User: A leucine on one of the target's helices lies against several binder side chains, with an arginine and a lysine close by. The target is a ribosomal protein eL8/eL30/eS12/Gadd45 domain-containing protein, and the binder is a 70-residue minibinder.

Target: MTKDKVLRLIGLAMKAGKVVSGEFSVEKCIKSGKAKLVIVAADASENTKKKFEDKCKFYNVPILIYSTKEDLGIALGKGLRSSMTLTEDGFKNAILKITEE

Starting binder: MTKRELAELALYLLYAEFPGEKSFEEIKRRPKKAPRREVFRVIKRILRKNIGRVSDEEVDEVVEEFLALQ

Structure prediction before any mutation:
């Protein structure tokens, strides 16, 4: 079990079918209103971070720069992942509550 | 997802939810003192809202694991 509660919750959300990952898929979720919280790896390229920050601002979607591509990939049971989104508000609320402390 | 994983998830989601219902607050504070029927209803609601369709049998198993985590 990972000691990072955010990464643990991301993994549980993925198993529940409430995560979308991959830059193209995340962009589609942002534009369609399905994205509830976007997470971008801190070691993603500056272009990737700027793209998602701008899109999330335009579409009024919360965004978090968090963790690394490696650790996000491990949490999702996949290879390196620079970006992902939660697709249910409950998971967004739970992650943000962990981060506010 | 295992029943333990679902119970862990329900715990996270319970603490993030503010539904305004007295039963949610009692379960947060004293989960083992709440009537099992009320725990069942709260867990079922959380799982349906955030995960999707679950059977009563699955919810019973999750409730058992949830209470064991307390």
């Amino acid at each position: 079990m990972t000691k990072d509660k955010v990464l643990r919750l991301i993994g549980l959300a993925m198993k529940a079918g409430k995560v979308v990952s991959g830059e193209f898929s995340v962009e589609k979720c942002i534009k369609s209103g399905k994205a509830k919280l976007v997470i971008v790896a801190a070691d993603a390229s500056e272009n990737t971070k700027k793209k998602f920050e701008d899109k999330c601002k335009f579409y009024n979607v919360p965004i978090l720069i968090y963790s690394t591509k490696e650790d996000l990939g491990i949490a999702l049971g996949k290879g390196l992942r620079s970006s992902m989104t939660l697709t249910e508000d409950g998971f967004k609320n739970a992650i943000l509550k962990i981060t506010e402390e | 997802m295992t029943k333990r994983e679902l119970a862990e998830l329900a715990l996270y989601l319970l603490y993030a939810e503010f539904p305004g219902e007295k039963s949610f607050e009692e379960i947060k504070r004293r989960p083992k003192k709440a009537p099992r029927r009320e725990v069942f209803r709260v867990i079922k609601r959380i799982l349906r809202k955030n995960i999707g369709r679950v059977s009563d049998e699955e919810v019973d198993e999750v409730v058992e694991e949830f209470l064991a985590l307390q």

How do they meet?

Reply: That leucine is the target's Leu12, flanked by Arg8 and Lys15. The binder's first helix lies across it and reaches the target's Gly90 to Ile98 stretch. All structures and effects on binding here are computed predictions, not measurements.

User: Is predicted binding diminished in the binder's Glu8Tyr mutant?

Reply: Yes, greatly. The binder's Glu8 forms a salt bridge with the target's Arg8 and rests against its Leu12. With tyrosine, no reliable bound arrangement emerges. A bulky, neutral ring probably cannot replace an acid beside that arginine. The starting binder remains the working design.

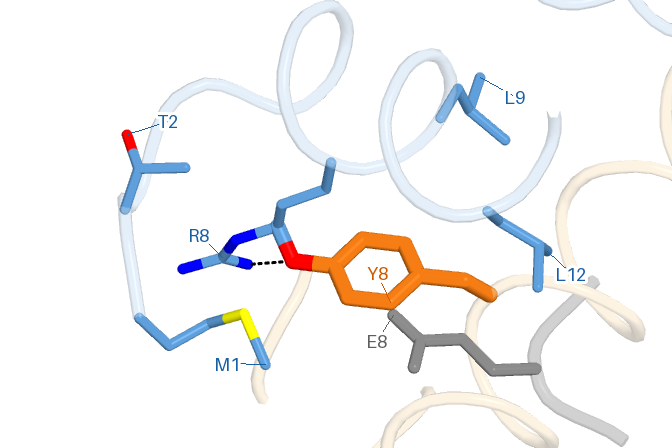
Glu8Tyr near the target's Arg8, Leu9 and Leu12, with the old side chain gray, the new one orange and target residues blue. Each close-up shows one of several predicted models, with close polar atoms joined by dashes; a bond that most other predictions lack is treated as absent in the text.

User: Does Asn50His help or hurt predicted binding?

Reply: Neither. Asn50, on the binder's third helix, only grazes the target's Lys18, Glu88, Gly90 and Phe91. Histidine makes a hydrogen bond to Glu88. Elsewhere, the binder's Glu17 meets the target's Gly90, while its Glu8 leaves the target's Leu12. These changes may offset each other, and the swap is not kept.

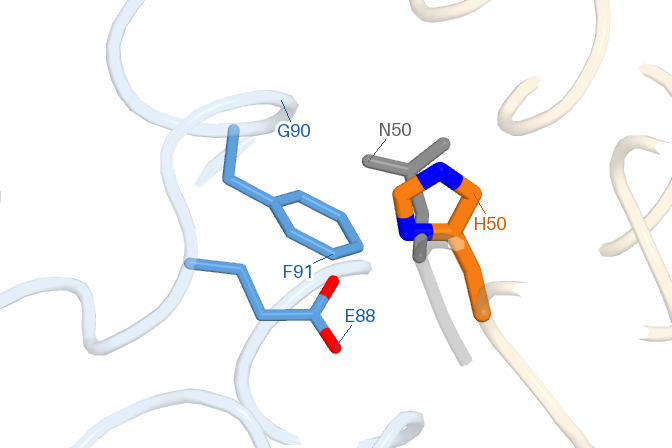
Asn50His beside the target's Glu88, Gly90 and Phe91.

User: What happens to predicted affinity with Glu21Ala?

Reply: It rises sharply. Glu21, in a binder loop, has no lasting contact with the target, and alanine merely brushes the target's Lys97. The new contacts lie elsewhere: the binder's Tyr12 meets the target's Arg8, and its Tyr15 gains packing and a backbone hydrogen bond with Lys97. The smaller, uncharged residue may let this region settle closer. This becomes the working design.

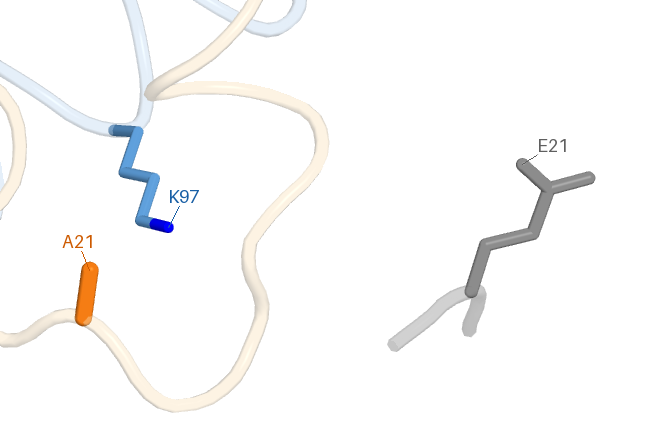
Glu21Ala near the target's Lys97, with the old binder laid onto the new pose.

User: Is Leu13Gly predicted to be enhancing, neutral or detrimental?

Reply: Strongly detrimental. Leu13, on the binder's first helix, covers the target's Gly90 and Phe91, and the mutant has no dependable docking position. Glycine removes a nonpolar side chain and tends to destabilize helices, so both packing and fold may suffer. Leucine stays.

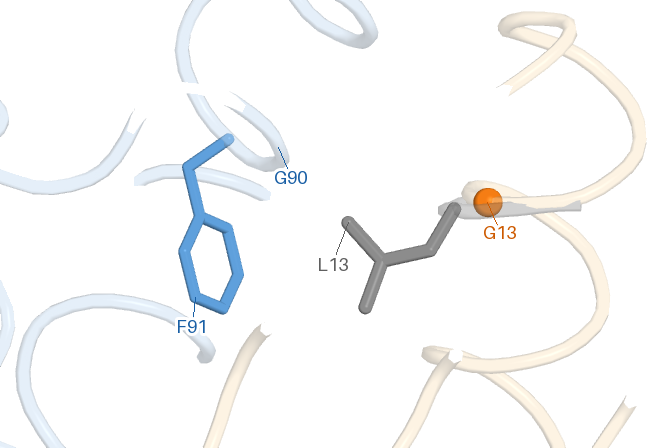
Leu13Gly opposite the target's Gly90 and Phe91.

User: Is the Tyr15Val mutant expected to hold the target more tightly?

Reply: Seemingly not; its predicted grip loosens greatly. Tyr15, on the same helix, lies against the target's Lys97, Ile98 and Glu101, hydrogen-bonding to Glu101 and, through backbone, to Lys97. Valine keeps only the Lys97 packing, presumably because it is short and has no hydroxyl. The binder's Met1 also loses the target's Leu12, and its Phe24 loses a backbone hydrogen bond to Glu101. The swap is dropped.

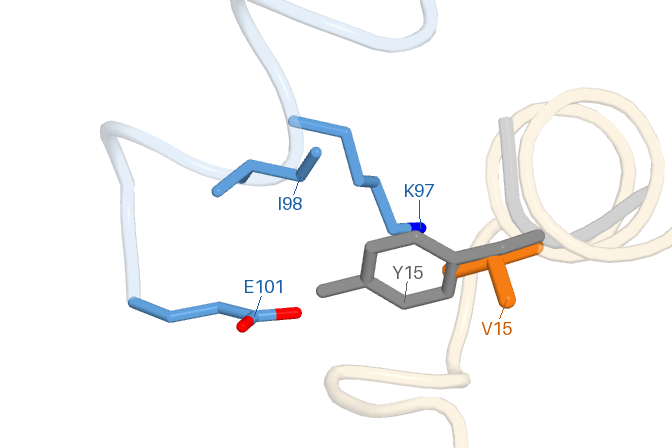
Tyr15Val beside the target's Lys97, Ile98 and Glu101.

User: Does Glu8Ala diminish modelled binding?

Reply: Yes, severely. The glutamate's salt bridge to the target's Arg8 and its packing on Arg8 and Leu12 give way to an uncertain placement of the binder. Since a small residue fares as poorly as tyrosine, lost charge is a likelier common cause than crowding. Glu8 stays.

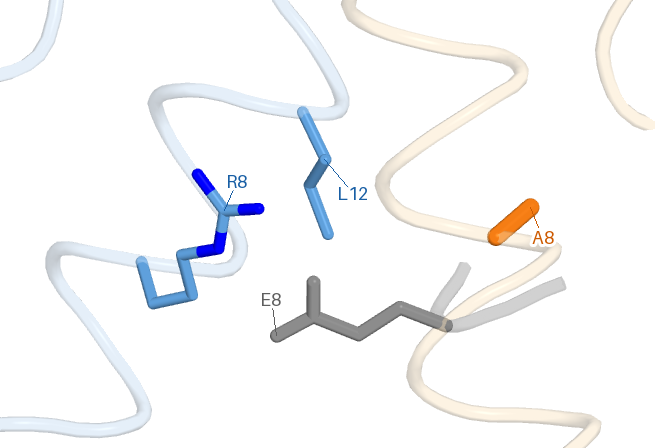
Glu8Ala near the target's Arg8 and Leu12, with the mutant laid onto the earlier pose.

User: Do Ala16Gly, Ala21Lys and Phe24Trp together help or hurt?

Reply: They hurt predicted binding badly. In the working design, Ala16 sits against the target's Asn93 and Ala94, and Ala21 skims its Lys97. Phe24, on the binder's second helix, touches the target's Lys5 and makes the backbone hydrogen bond to Glu101. The mutant has no convincing bound structure. Glycine could weaken the helix, lysine could repel Lys97 and tryptophan could crowd the interface, but their effects cannot be separated. None is kept.

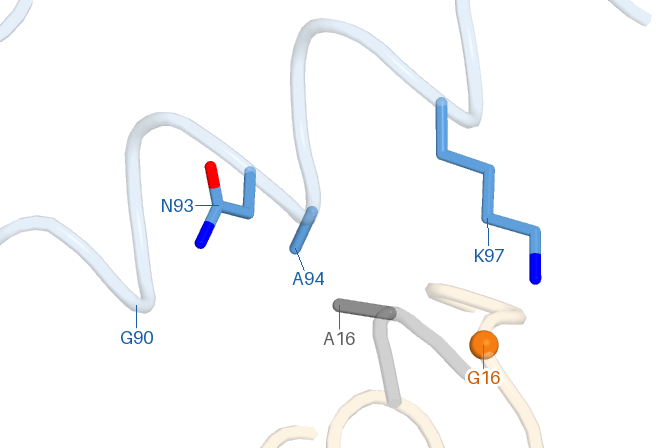
Ala16Gly, one of three swaps, near the target's Gly90, Asn93, Ala94 and Lys97, with the mutant laid onto the earlier pose.

User: What does Leu13Gln do to computed affinity?

Reply: It falls steeply. Glutamine still reaches the target's Gly90 but loses Phe91. The binder's Glu8 and Leu9 both leave the target's Leu12, and the binder's Phe24 trades its Glu101 hydrogen bond for contact with Ile98. Glutamine suits a helix, so this result and the glycine one together suggest a need for nonpolar bulk. Leucine remains.

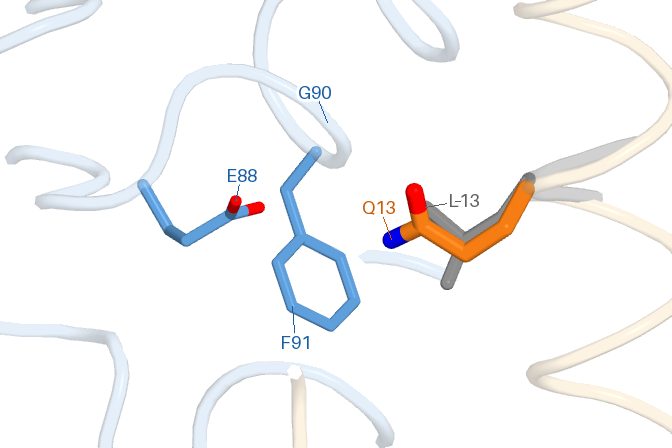
Leu13Gln beside the target's Glu88, Gly90 and Phe91.

User: How would you classify the predicted effect of Glu8Ile?

Reply: Highly detrimental. Isoleucine could in principle lie against the target's Leu12, as glutamate does, but it cannot form the salt bridge to Arg8, and no trustworthy complex results. Aromatic, small and branched replacements all lose heavily, which again points to charge. The working design is unchanged.

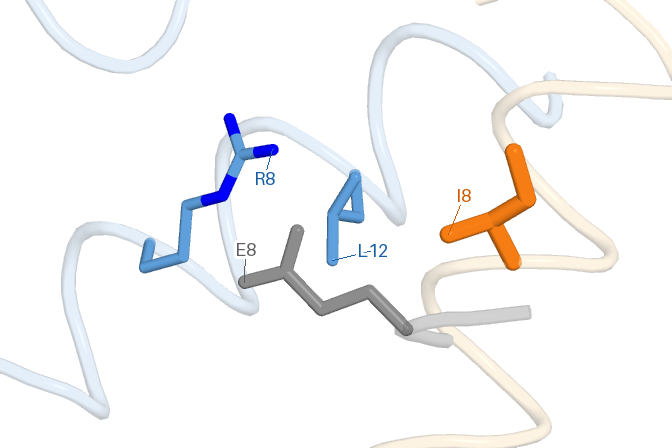
Glu8Ile near the target's Arg8 and Leu12, with the mutant laid onto the earlier pose.

User: Does Pro19Ile give a tighter modelled hold?

Reply: Seemingly not; the predicted hold is far weaker. Pro19, in the binder's loop, hardly touches the target's Lys97, yet the mutant's placement becomes uncertain. The contacts do not explain this. Proline restricts the backbone and may shape the loop for its neighbours. It stays.

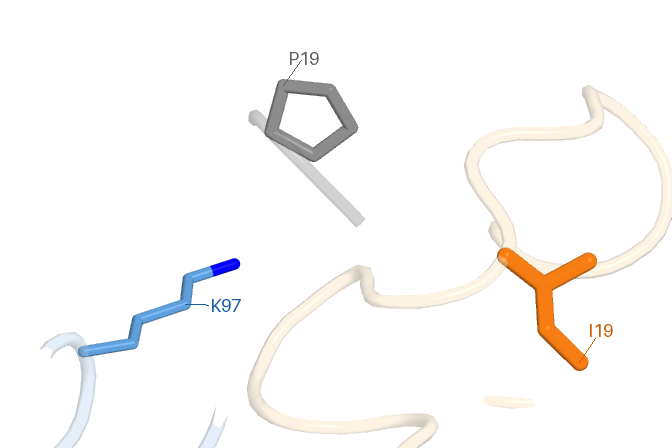
Pro19Ile near the target's Lys97, with the mutant laid onto the earlier pose.

User: Is binding expected to diminish with Glu5Gln?

Reply: Yes, greatly. Glu5, early in the binder's first helix, lies against the target's Leu12 and Lys15 and forms a salt bridge with that lysine. The mutant yields no reliable bound arrangement. Glutamine has almost the same shape, so the missing negative charge is the likely cause. The swap is discarded.

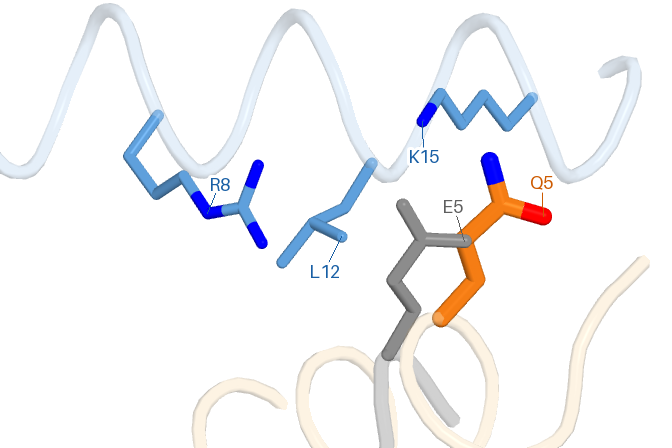
Glu5Gln near the target's Arg8, Leu12 and Lys15, with the mutant laid onto the earlier pose.

User: Do Leu9Gln, Phe18Tyr and Phe24Asp help or hurt as a set?

Reply: They hurt, with a large predicted loss. The binder's Leu9 nestles against the target's Leu12 and Phe91, its Phe18 makes a backbone hydrogen bond to Lys97, and its Phe24 contacts Lys5 and Glu101. No dependable complex remains. A polar amide seems ill suited to Leu9's oily surroundings, and aspartate might repel Glu101, but no single swap can be blamed. All are dropped.

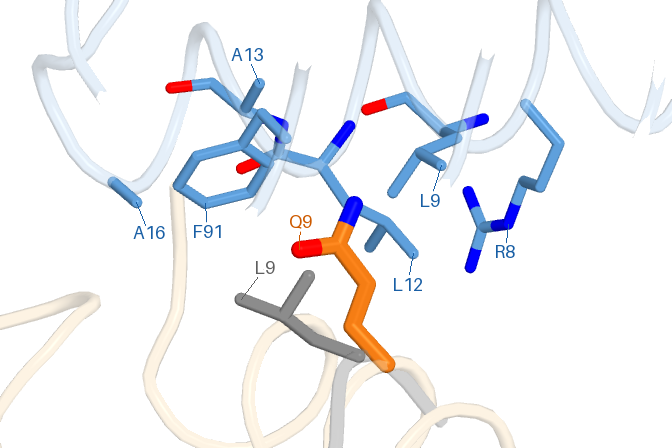
Leu9Gln, one of three swaps, near the target's Leu9, Leu12, Ala16 and Phe91, with the mutant laid onto the earlier pose.

User: What happens to modelled affinity with Phe18Met?

Reply: It rises. Both residues make the same backbone hydrogen bond from the binder's loop to the target's Lys97, so the contacts do not account for the gain. Flexible methionine may fit the loop more comfortably than a rigid ring. The working design now carries Glu21Ala and Phe18Met.

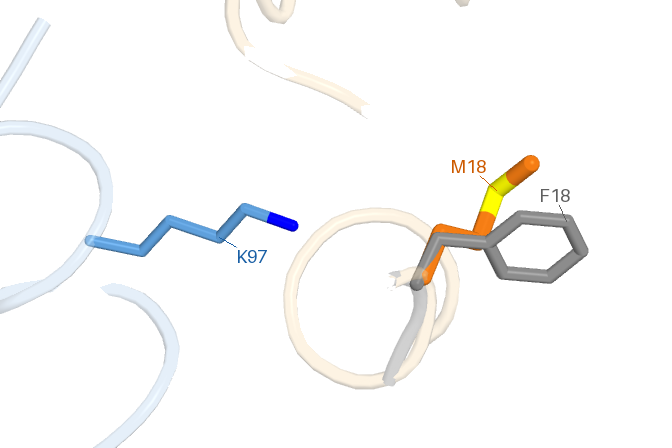
Phe18Met beside the target's Lys97.

User: Is the combination of Glu8Asp, Phe24Ile and Lys49Arg enhancing, neutral or detrimental?

Reply: Detrimental in the prediction, though less so than the uncharged swaps at binder position 8. Aspartate keeps the salt bridge to the target's Arg8 but loses the packing on Arg8 and Leu12. Ile24 keeps the target's Lys5 but loses the backbone hydrogen bond to Glu101. Arg49, like the lysine before it, just grazes the target's Glu88. Retaining the acid may soften the loss, though the swaps' shares are unknown. None is adopted.

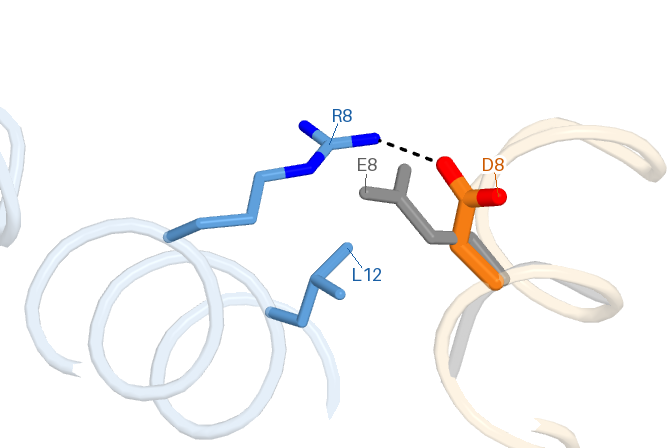
Glu8Asp, one of three swaps, beside the target's Arg8 and Leu12.

User: Does a mutant with Glu5Asp, Glu25Asp and Asn50His hold on more tightly?

Reply: Seemingly yes; its predicted grip tightens. Asp5 keeps the target's Leu12 and the Lys15 salt bridge, and adds a bridge to Arg8. On the binder's second helix, Glu25 only brushes the target's Lys5, whereas Asp25 rests against it and forms a salt bridge. His50 hydrogen-bonds to the target's Glu88 and lies against Glu88 and Gly90. The binder's Ile51 gains a backbone hydrogen bond to the target's Lys18 while leaving Ala16 and Phe91.

The shorter acids may position their charges better, and Asn50His alone made little difference earlier, but neither aspartate is tested alone. All three swaps enter the working design.

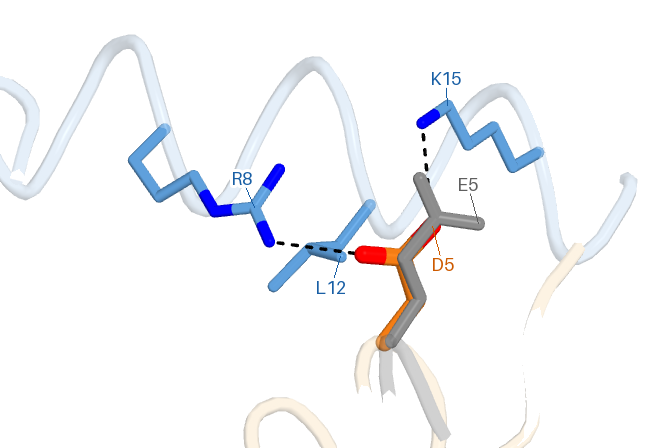
Glu5Asp, one of three swaps, beside the target's Arg8, Leu12 and Lys15.

User: Is predicted binding diminished by Tyr12Leu, Pro19Leu and Asp25Ala together?

Reply: Yes, drastically. The binder's Tyr12 spans the target's Lys5, Arg8, Leu9, Leu12 and Ile98, its Pro19 skims Lys97, and its Asp25 pairs with Lys5. The mutant has no convincing docking position. It gives up a broad ring, a loop constraint and a charge at once, and any of these could matter. The working design stands.

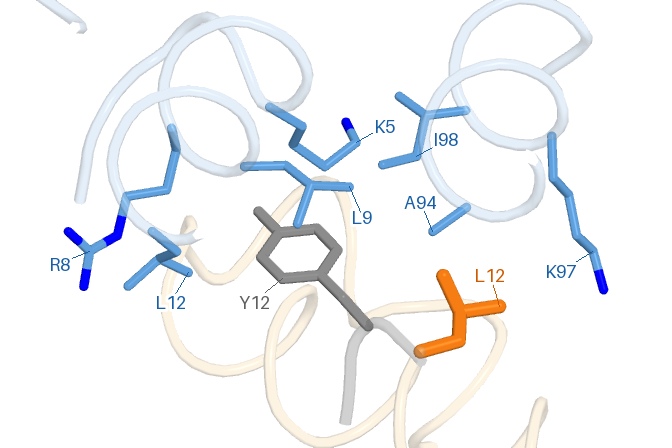
Tyr12Leu, one of three swaps, near the target's Lys5, Arg8, Leu9, Leu12 and Ile98, with the mutant laid onto the earlier pose.

User: Does Ser23Asn help or hurt?

Reply: Neither; predicted binding stays about the same. Serine and asparagine both make only glancing contact with the target's Glu101 from the binder's loop. One small polar residue seems to serve as well as the other at this edge, and serine stays.

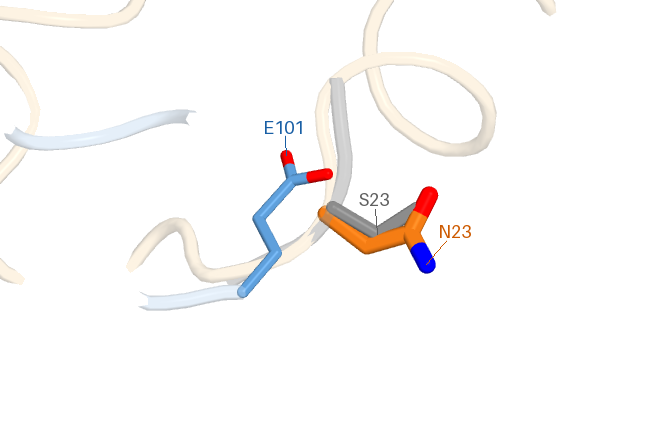
Ser23Asn near the target's Glu101.

User: Which design comes out best?

Reply: The one carrying Glu5Asp, Phe18Met, Glu21Ala, Glu25Asp and Asn50His. It is predicted to bind far better than the starting binder, with a confidently modelled interface.

Final binder: MTKRDLAELALYLLYAEMPGAKSFDEIKRRPKKAPRREVFRVIKRILRKHIGRVSDEEVDEVVEEFLALQ

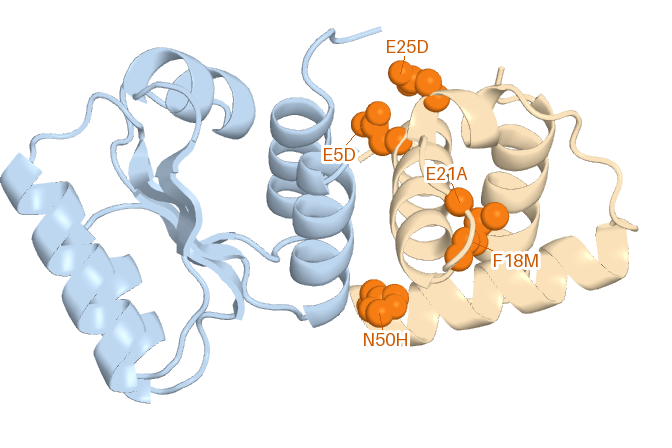
The whole final complex, with the target pale blue, the binder pale orange and side chains that differ from the start as orange spheres.

User: What does this target want from a binder?

Reply: The predictions favor nonpolar packing bordered by acids. The binder's Met1, Leu9 and Tyr12 cover the target's Leu12, the binder's Leu13 covers Gly90, and its Ala16 fits against Asn93 and Ala94. The binder's Tyr15 supplies reach and hydrogen bonding toward the target's Lys97 and Glu101. Of these, Leu13 and Tyr15 have the support of single swaps.

Acids at binder positions 5 and 8 pair with the target's Arg8 and Lys15, while Asp25 meets its Lys5. In the binder loop near the target's Lys97, the predictions favor Met18, Pro19 and a small Ala21. The binder's Phe24 and His50 add contacts at the edges, although histidine shows no benefit alone.

The changes to avoid, by these predictions, are neutralizing binder position 5 or 8, making Leu13 tiny or polar, cutting Tyr15 down to valine, and replacing Pro19, despite how little of the target that proline touches.